The target is subunit F of an archaeal A-type ATP synthase, part of the central stalk of that rotary enzyme. The site is a largely hydrophobic patch formed by several strands, an adjoining helix and the loops around them.

Target sequence: MLEVVVVGTPRFVLGFQLAGIRKTYEVENDPFNKIKEVMSDQNIGIIITDEESMSKLDEHDRLDMESSVKPVFMVLSEEATSDTLKKMIKKSIGVDLMD

The starting design is a helical minibinder of 94 residues: MSEKEILEENLSALINAIEDMEERYKELEEEYTGEPLKVINEIFGNVGDLMLIALNMLAEKVMKKPGVSEELLERYKELKERFEKGLERIKKNQ

None of these binders has been made or tested, so all structures and effects on binding are computed predictions.

In the starting model, binder helix 1 runs from the target loop at V69 and K70, across strand residues I46 and V4, to A19 at the end of a target helix. Binder helix 2 lies alongside it, covering target G15, F16 and A19 and strand residues M74 and L76. Each mutant is built on the best design so far, the baseline, and compared with it.

E3D leaves predicted affinity about where it was. Binder position 3, near the start of helix 1, rests against target V69 as either glutamate or aspartate. Shortening the side chain by a carbon preserves both the charge and the contact, and the baseline keeps E3.

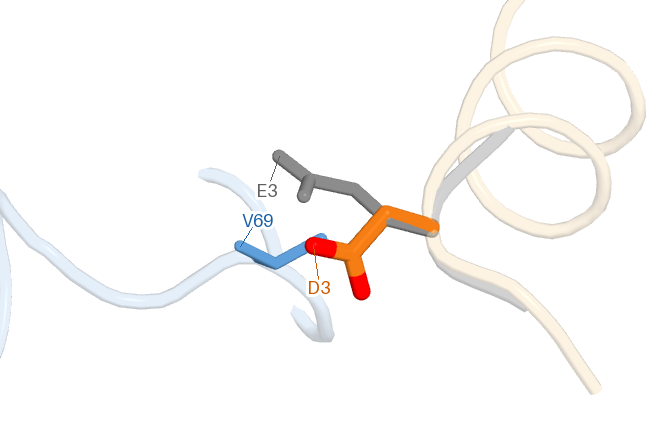
E3D beside target V69, with the old binder overlaid on the new pose, the old side chain in gray, the new one in orange and the target in blue. In every panel, a dashed line is a polar contact in that particular model; the text counts only contacts that most of the models share.

L14D is predicted to impair binding severely. From the middle of helix 1, the leucine packs against target V4 and I46. Aspartate reaches only I46, and binder I53 also loses its contact with target L76. The likely cost is putting a short, charged group on a greasy strand surface, where it gives up water and gets little in return. Leucine stays.

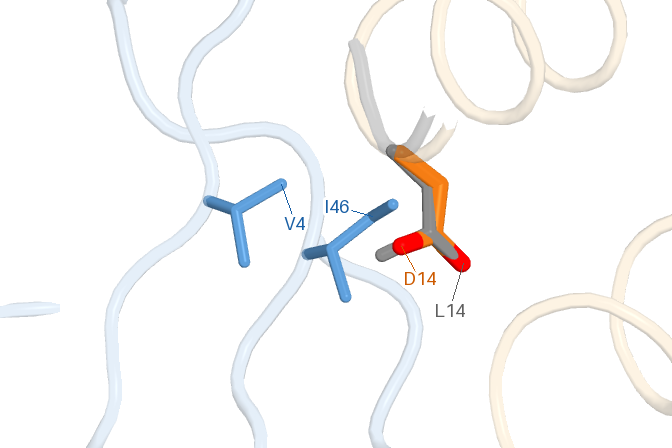
L14D with target V4 and I46, the old binder overlaid on the new pose.

With K91R, predicted binding is essentially unchanged. This position is on binder helix 3, and neither side chain makes a lasting contact with the target, so there is little for a swap of positive residues to affect. It is not kept.

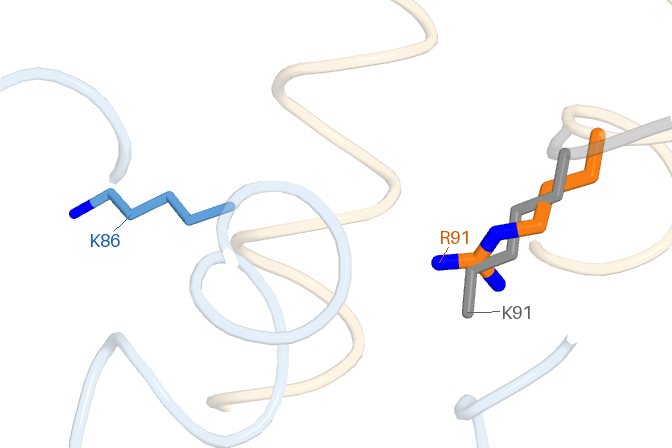
K91R, shown with target K86.

Predicted affinity falls sharply with L50A. On helix 2, the leucine bridges target F16, L76 and T81, whereas alanine only grazes F16 and L76. Binder L14 also comes away from target V4. Trimming the side chain probably leaves a hydrophobic gap between the target's helix and strand, and the mutation is dropped.

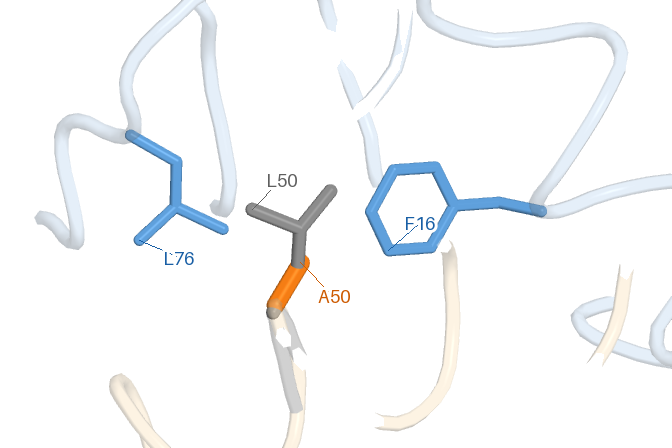
L50A with target F16 and L76, the old binder overlaid on the new pose.

The double mutant A13K/L50E is predicted to impair binding greatly, and the binder can no longer be placed reliably on the target. In the baseline, A13 on helix 1 just brushes target L2 and V4, while L50 sits against F16 and L76. Both mutations bring charge to nonpolar surfaces. The L50A result makes L50E a reasonable suspect, but the pair does not separate the effects. Neither is kept.

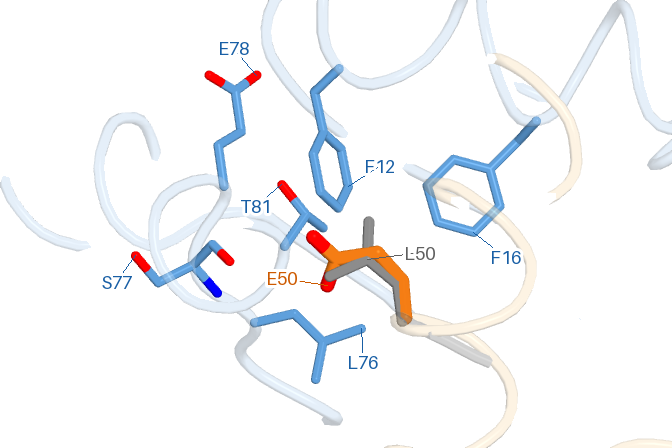
L50E overlaid on the earlier design's pose, among target F12, F16, L76, S77, E78 and T81.

R24S causes a large fall in predicted affinity and leaves no trustworthy model of the complex. The arginine, late in helix 1, leans on target A19. Since an alanine side chain offers no charge to pair with, the arginine's long aliphatic stem may be the useful part, and serine lacks that reach. The baseline stands.

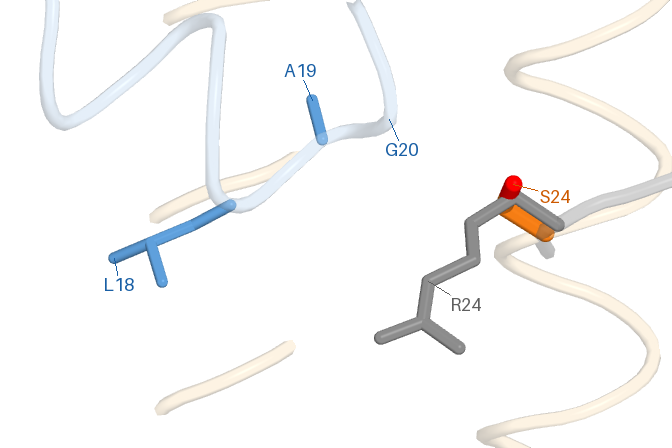
R24S near target L18, A19 and G20.

R24Y is predicted to improve binding. Tyrosine keeps the contact with target A19 and extends it to G20, plausibly because a flat ring lies well over the backbone that these small residues leave exposed. Further along helix 1, binder L7 now meets target V69, and binder N10 gains a hydrogen bond to the V69 backbone and a contact with V72. Binder M21 loses target A19, and binder I43 loses G15. This mutant becomes the baseline.

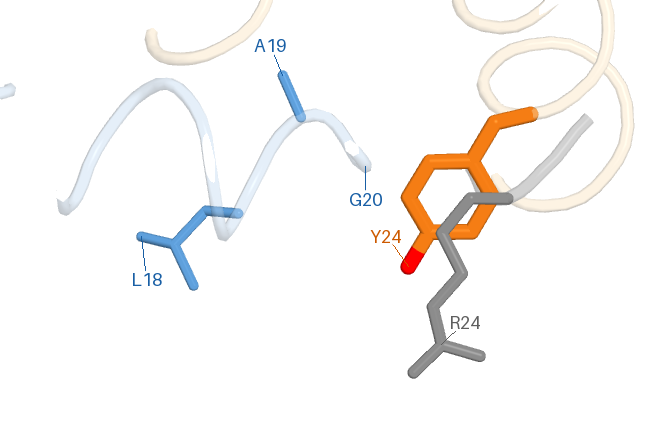
R24Y near target L18, A19 and G20.

Combining A13M with V47H makes predicted affinity fall steeply, with no dependable pose. Binder A13 touches target L2 in the baseline, and V47 on helix 2 sits against target G15, F16 and A19. Both replacements are larger, so crowding is a possible cause, though it cannot be pinned on either position. Both are discarded.

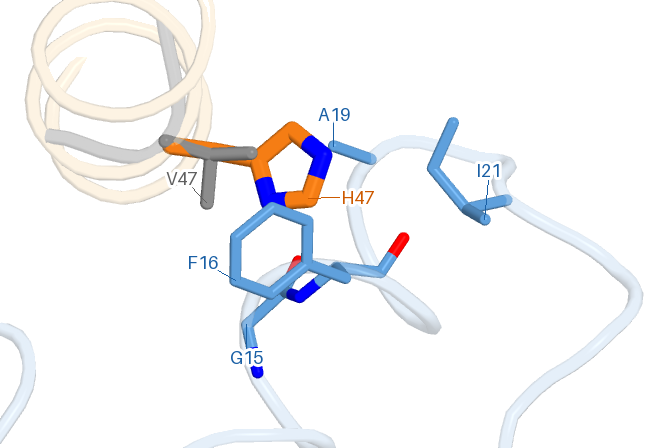
V47H overlaid on the earlier design's pose, with target G15, F16, A19 and I21.

E3R together with F44R is predicted to impair binding heavily, and the binding mode becomes uncertain. One mutation reverses the charge beside target V69. The other replaces a helix 2 phenylalanine that covers target A19 with a charged, flexible side chain. Either could be responsible, and neither carries forward.

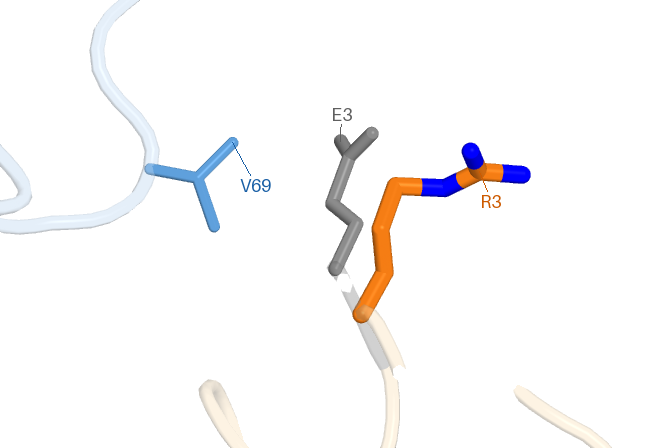
E3R beside target V69.

E3F alone also sends predicted affinity far down, again without a reliable pose. Phenylalanine might seem a natural partner for target V69, so the baseline contact does not explain this. Given that aspartate is tolerated, the position may prefer an acidic residue, which generally stabilizes the N-terminal end of a helix. E3 is retained.

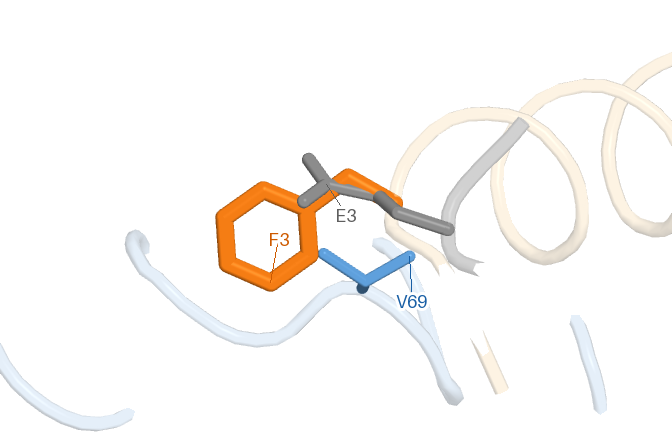
E3F overlaid on the earlier design's pose, beside target V69.

The Y24L/E42L mutant is predicted to impair binding. Leucine at binder position 24 only skims target L18, A19 and G20, giving up the tyrosine's closer fit. On helix 2, E42 has no persistent target contact, while L42 reaches target T84 and M88. A plausible reading is that the new contacts fail to make up for the lost ring, although neither mutation is tried alone. The baseline is unchanged.

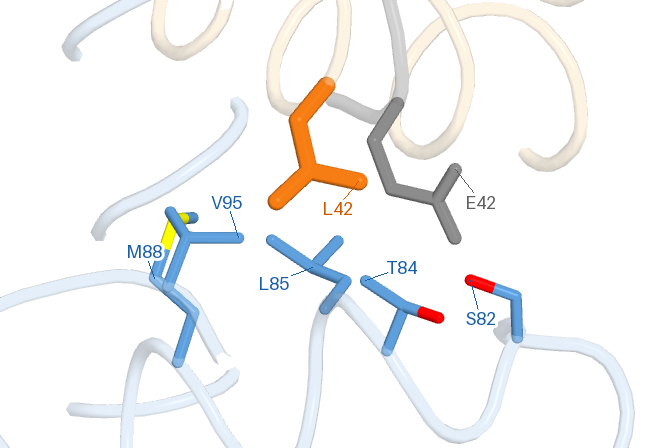
E42L with target S82, T84, L85, M88 and V95.

V47A makes little difference to predicted affinity. Alanine retains only a light touch on target G15, F16 and A19. Meanwhile binder A54 gains target I48, and binder I43 loses target M88. Helix 2 may settle a little to compensate, and side-chain bulk appears to matter much less here than at position 50. Valine remains in the baseline.

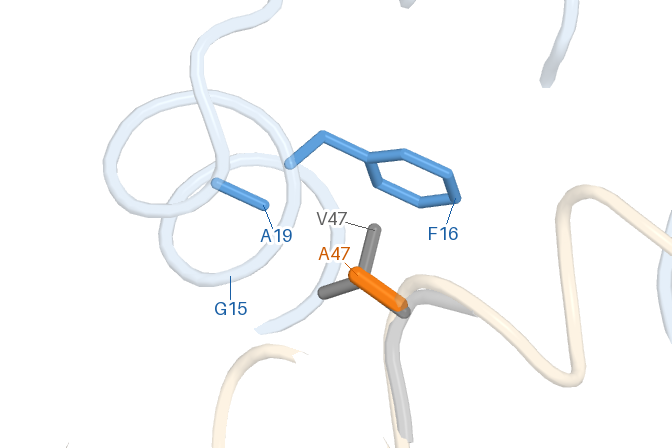
V47A with target G15, F16 and A19, the old binder overlaid on the new pose.

Predicted binding holds about level with I6L plus N16Y, both on helix 1. Leucine meets target V69 and K70 as isoleucine does, and tyrosine takes over the asparagine's contact with target M1. Binder I43 again loses target M88. Neither replacement finds a new partner, which fits the neutral outcome, and the pair is set aside.

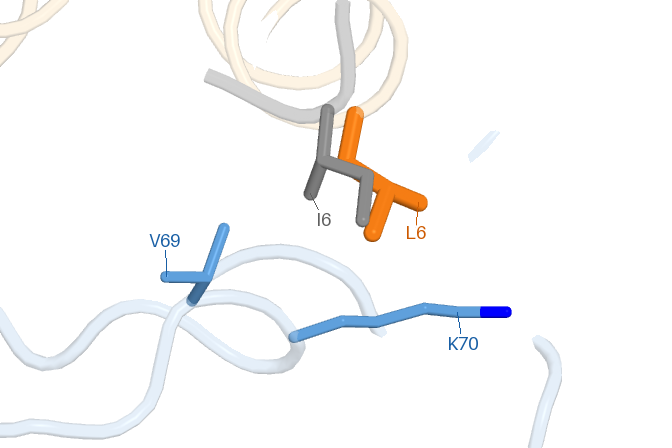
I6L beside target V69 and K70.

N10M is predicted to impair binding substantially. The helix 1 asparagine fits against target G45, I46 and V72 and hydrogen bonds to the backbone of V69. Methionine keeps that packing and adds target K70 and P71, but the hydrogen bond goes. Binder I6 and L7 also lose target V69, and binder L14 loses I46. This suggests that the longer side chain both removes a polar anchor and displaces its neighbors. The mutation is rejected.

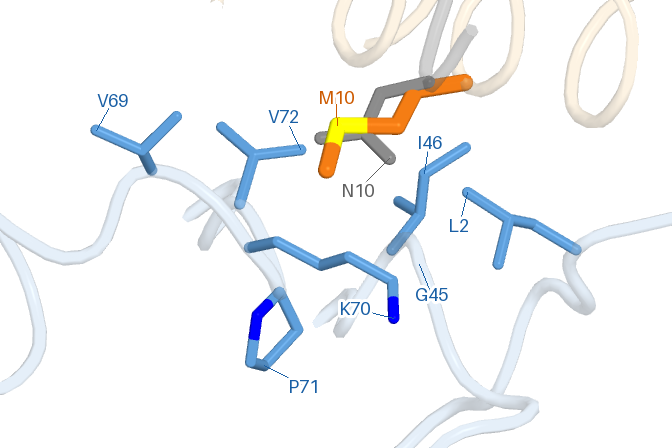
N10M among target L2, G45, I46, V69, K70, P71 and V72.

For A54D with K61Y, predicted affinity falls a long way and no convincing complex emerges. Both positions are on helix 2, where A54 sits on target M74 and K61 lies over V72 and M74. Aspartate would press a charge onto a hydrophobic strand, and a rigid ring might not fit where lysine can bend. Their separate effects are unknown, and both are dropped.

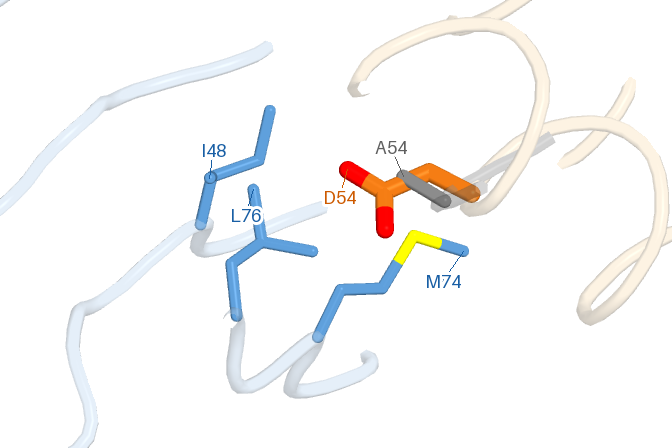
A54D with target I48, M74 and L76.

V47E paired with M57K produces no appreciable change in predicted binding. Glutamate still contacts target G15, F16 and A19, perhaps using its methylenes while the charge points toward solvent. Further along helix 2, lysine trades the methionine's packing against target M74 for a hydrogen bond to the V75 backbone. Binder N16 and I43 lose target M1 and M88, respectively. The mutations could each be neutral or could offset one another, and neither is adopted.

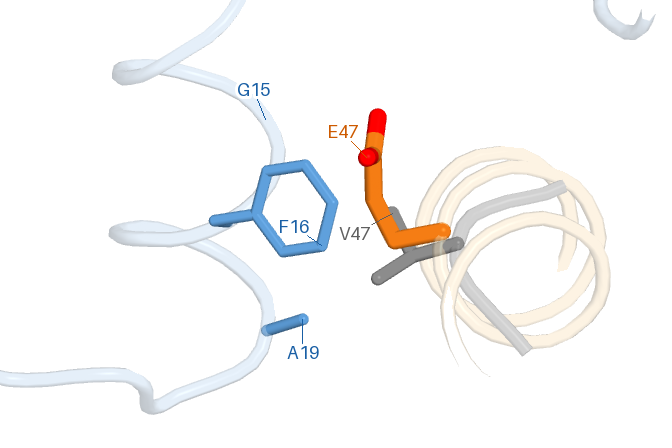
V47E with target G15, F16 and A19.

Predicted affinity rises with N10S and I53E together. Serine hydrogen bonds to the target backbone at G45, in place of the asparagine's bond to V69, and still touches I46. On helix 2, glutamate maintains the isoleucine's contact with target L76. Binder L7 gains target V72, and binder V39 and E42 pick up I93 and L85 in the target's C-terminal helical region. The contacts of binder N16 with target M1 and binder I43 with M88 disappear. A smaller polar residue at position 10 may let the binder seat better, but neither mutation can be credited alone. Both are kept.

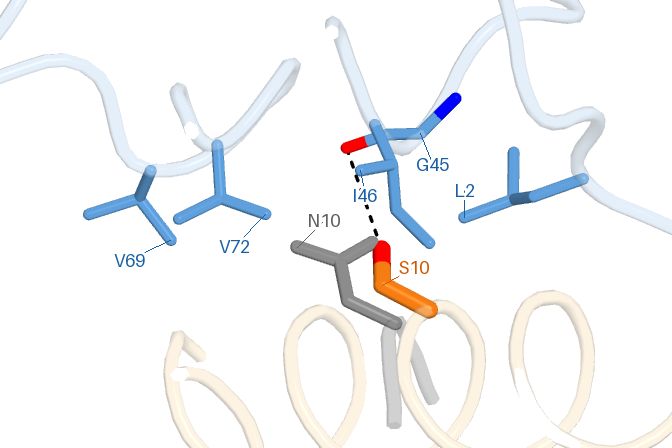
N10S among target L2, G45, I46, V69 and V72.

The best design overall carries N10S, R24Y and I53E, and is predicted to bind far better than the start, with a confidently modelled interface.

Final sequence: MSEKEILEESLSALINAIEDMEEYYKELEEEYTGEPLKVINEIFGNVGDLMLEALNMLAEKVMKKPGVSEELLERYKELKERFEKGLERIKKNQ

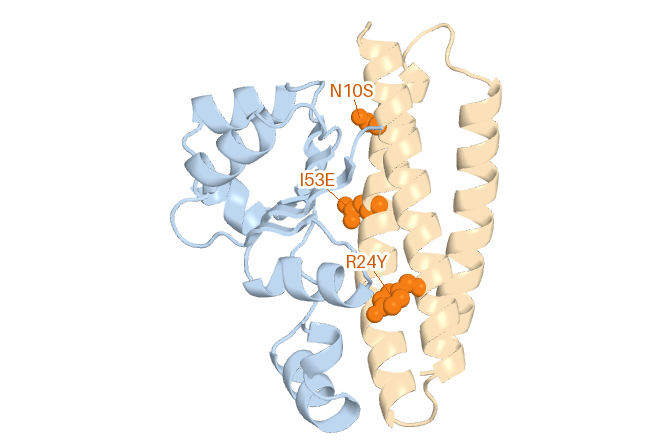
The final complex, with the target in pale blue, the binder in pale orange and the side chains that differ from the start as orange spheres.

Against this target, the predictions favor a pair of helices with a hydrophobic center. The clearest anchors are binder L14 on target V4 and I46, and binder L50 on F16 and L76, both apparently needing a sizeable nonpolar side chain. In the model, binder F44 covers target A19, and binder A54, L58 and K61 cover M74, though none is probed alone. Binder V39 and I43 extend the nonpolar face to the target's C-terminal region.

Around that center, the predictions favor tyrosine at binder position 24, lying over target A19 and G20, a small polar residue at 10 that can hydrogen bond to the target backbone, and an acidic residue at 3. Position 47 accepts alanine, and glutamate is accommodated at 47 or 53 within the pairs tried. They argue against aspartate at 14, a very short side chain at 24 or 50, and a bulky hydrophobic residue at 3 or 10. Charge at 44, 50 or 54 and extra bulk at 13 also look risky, although that evidence comes only from double mutants.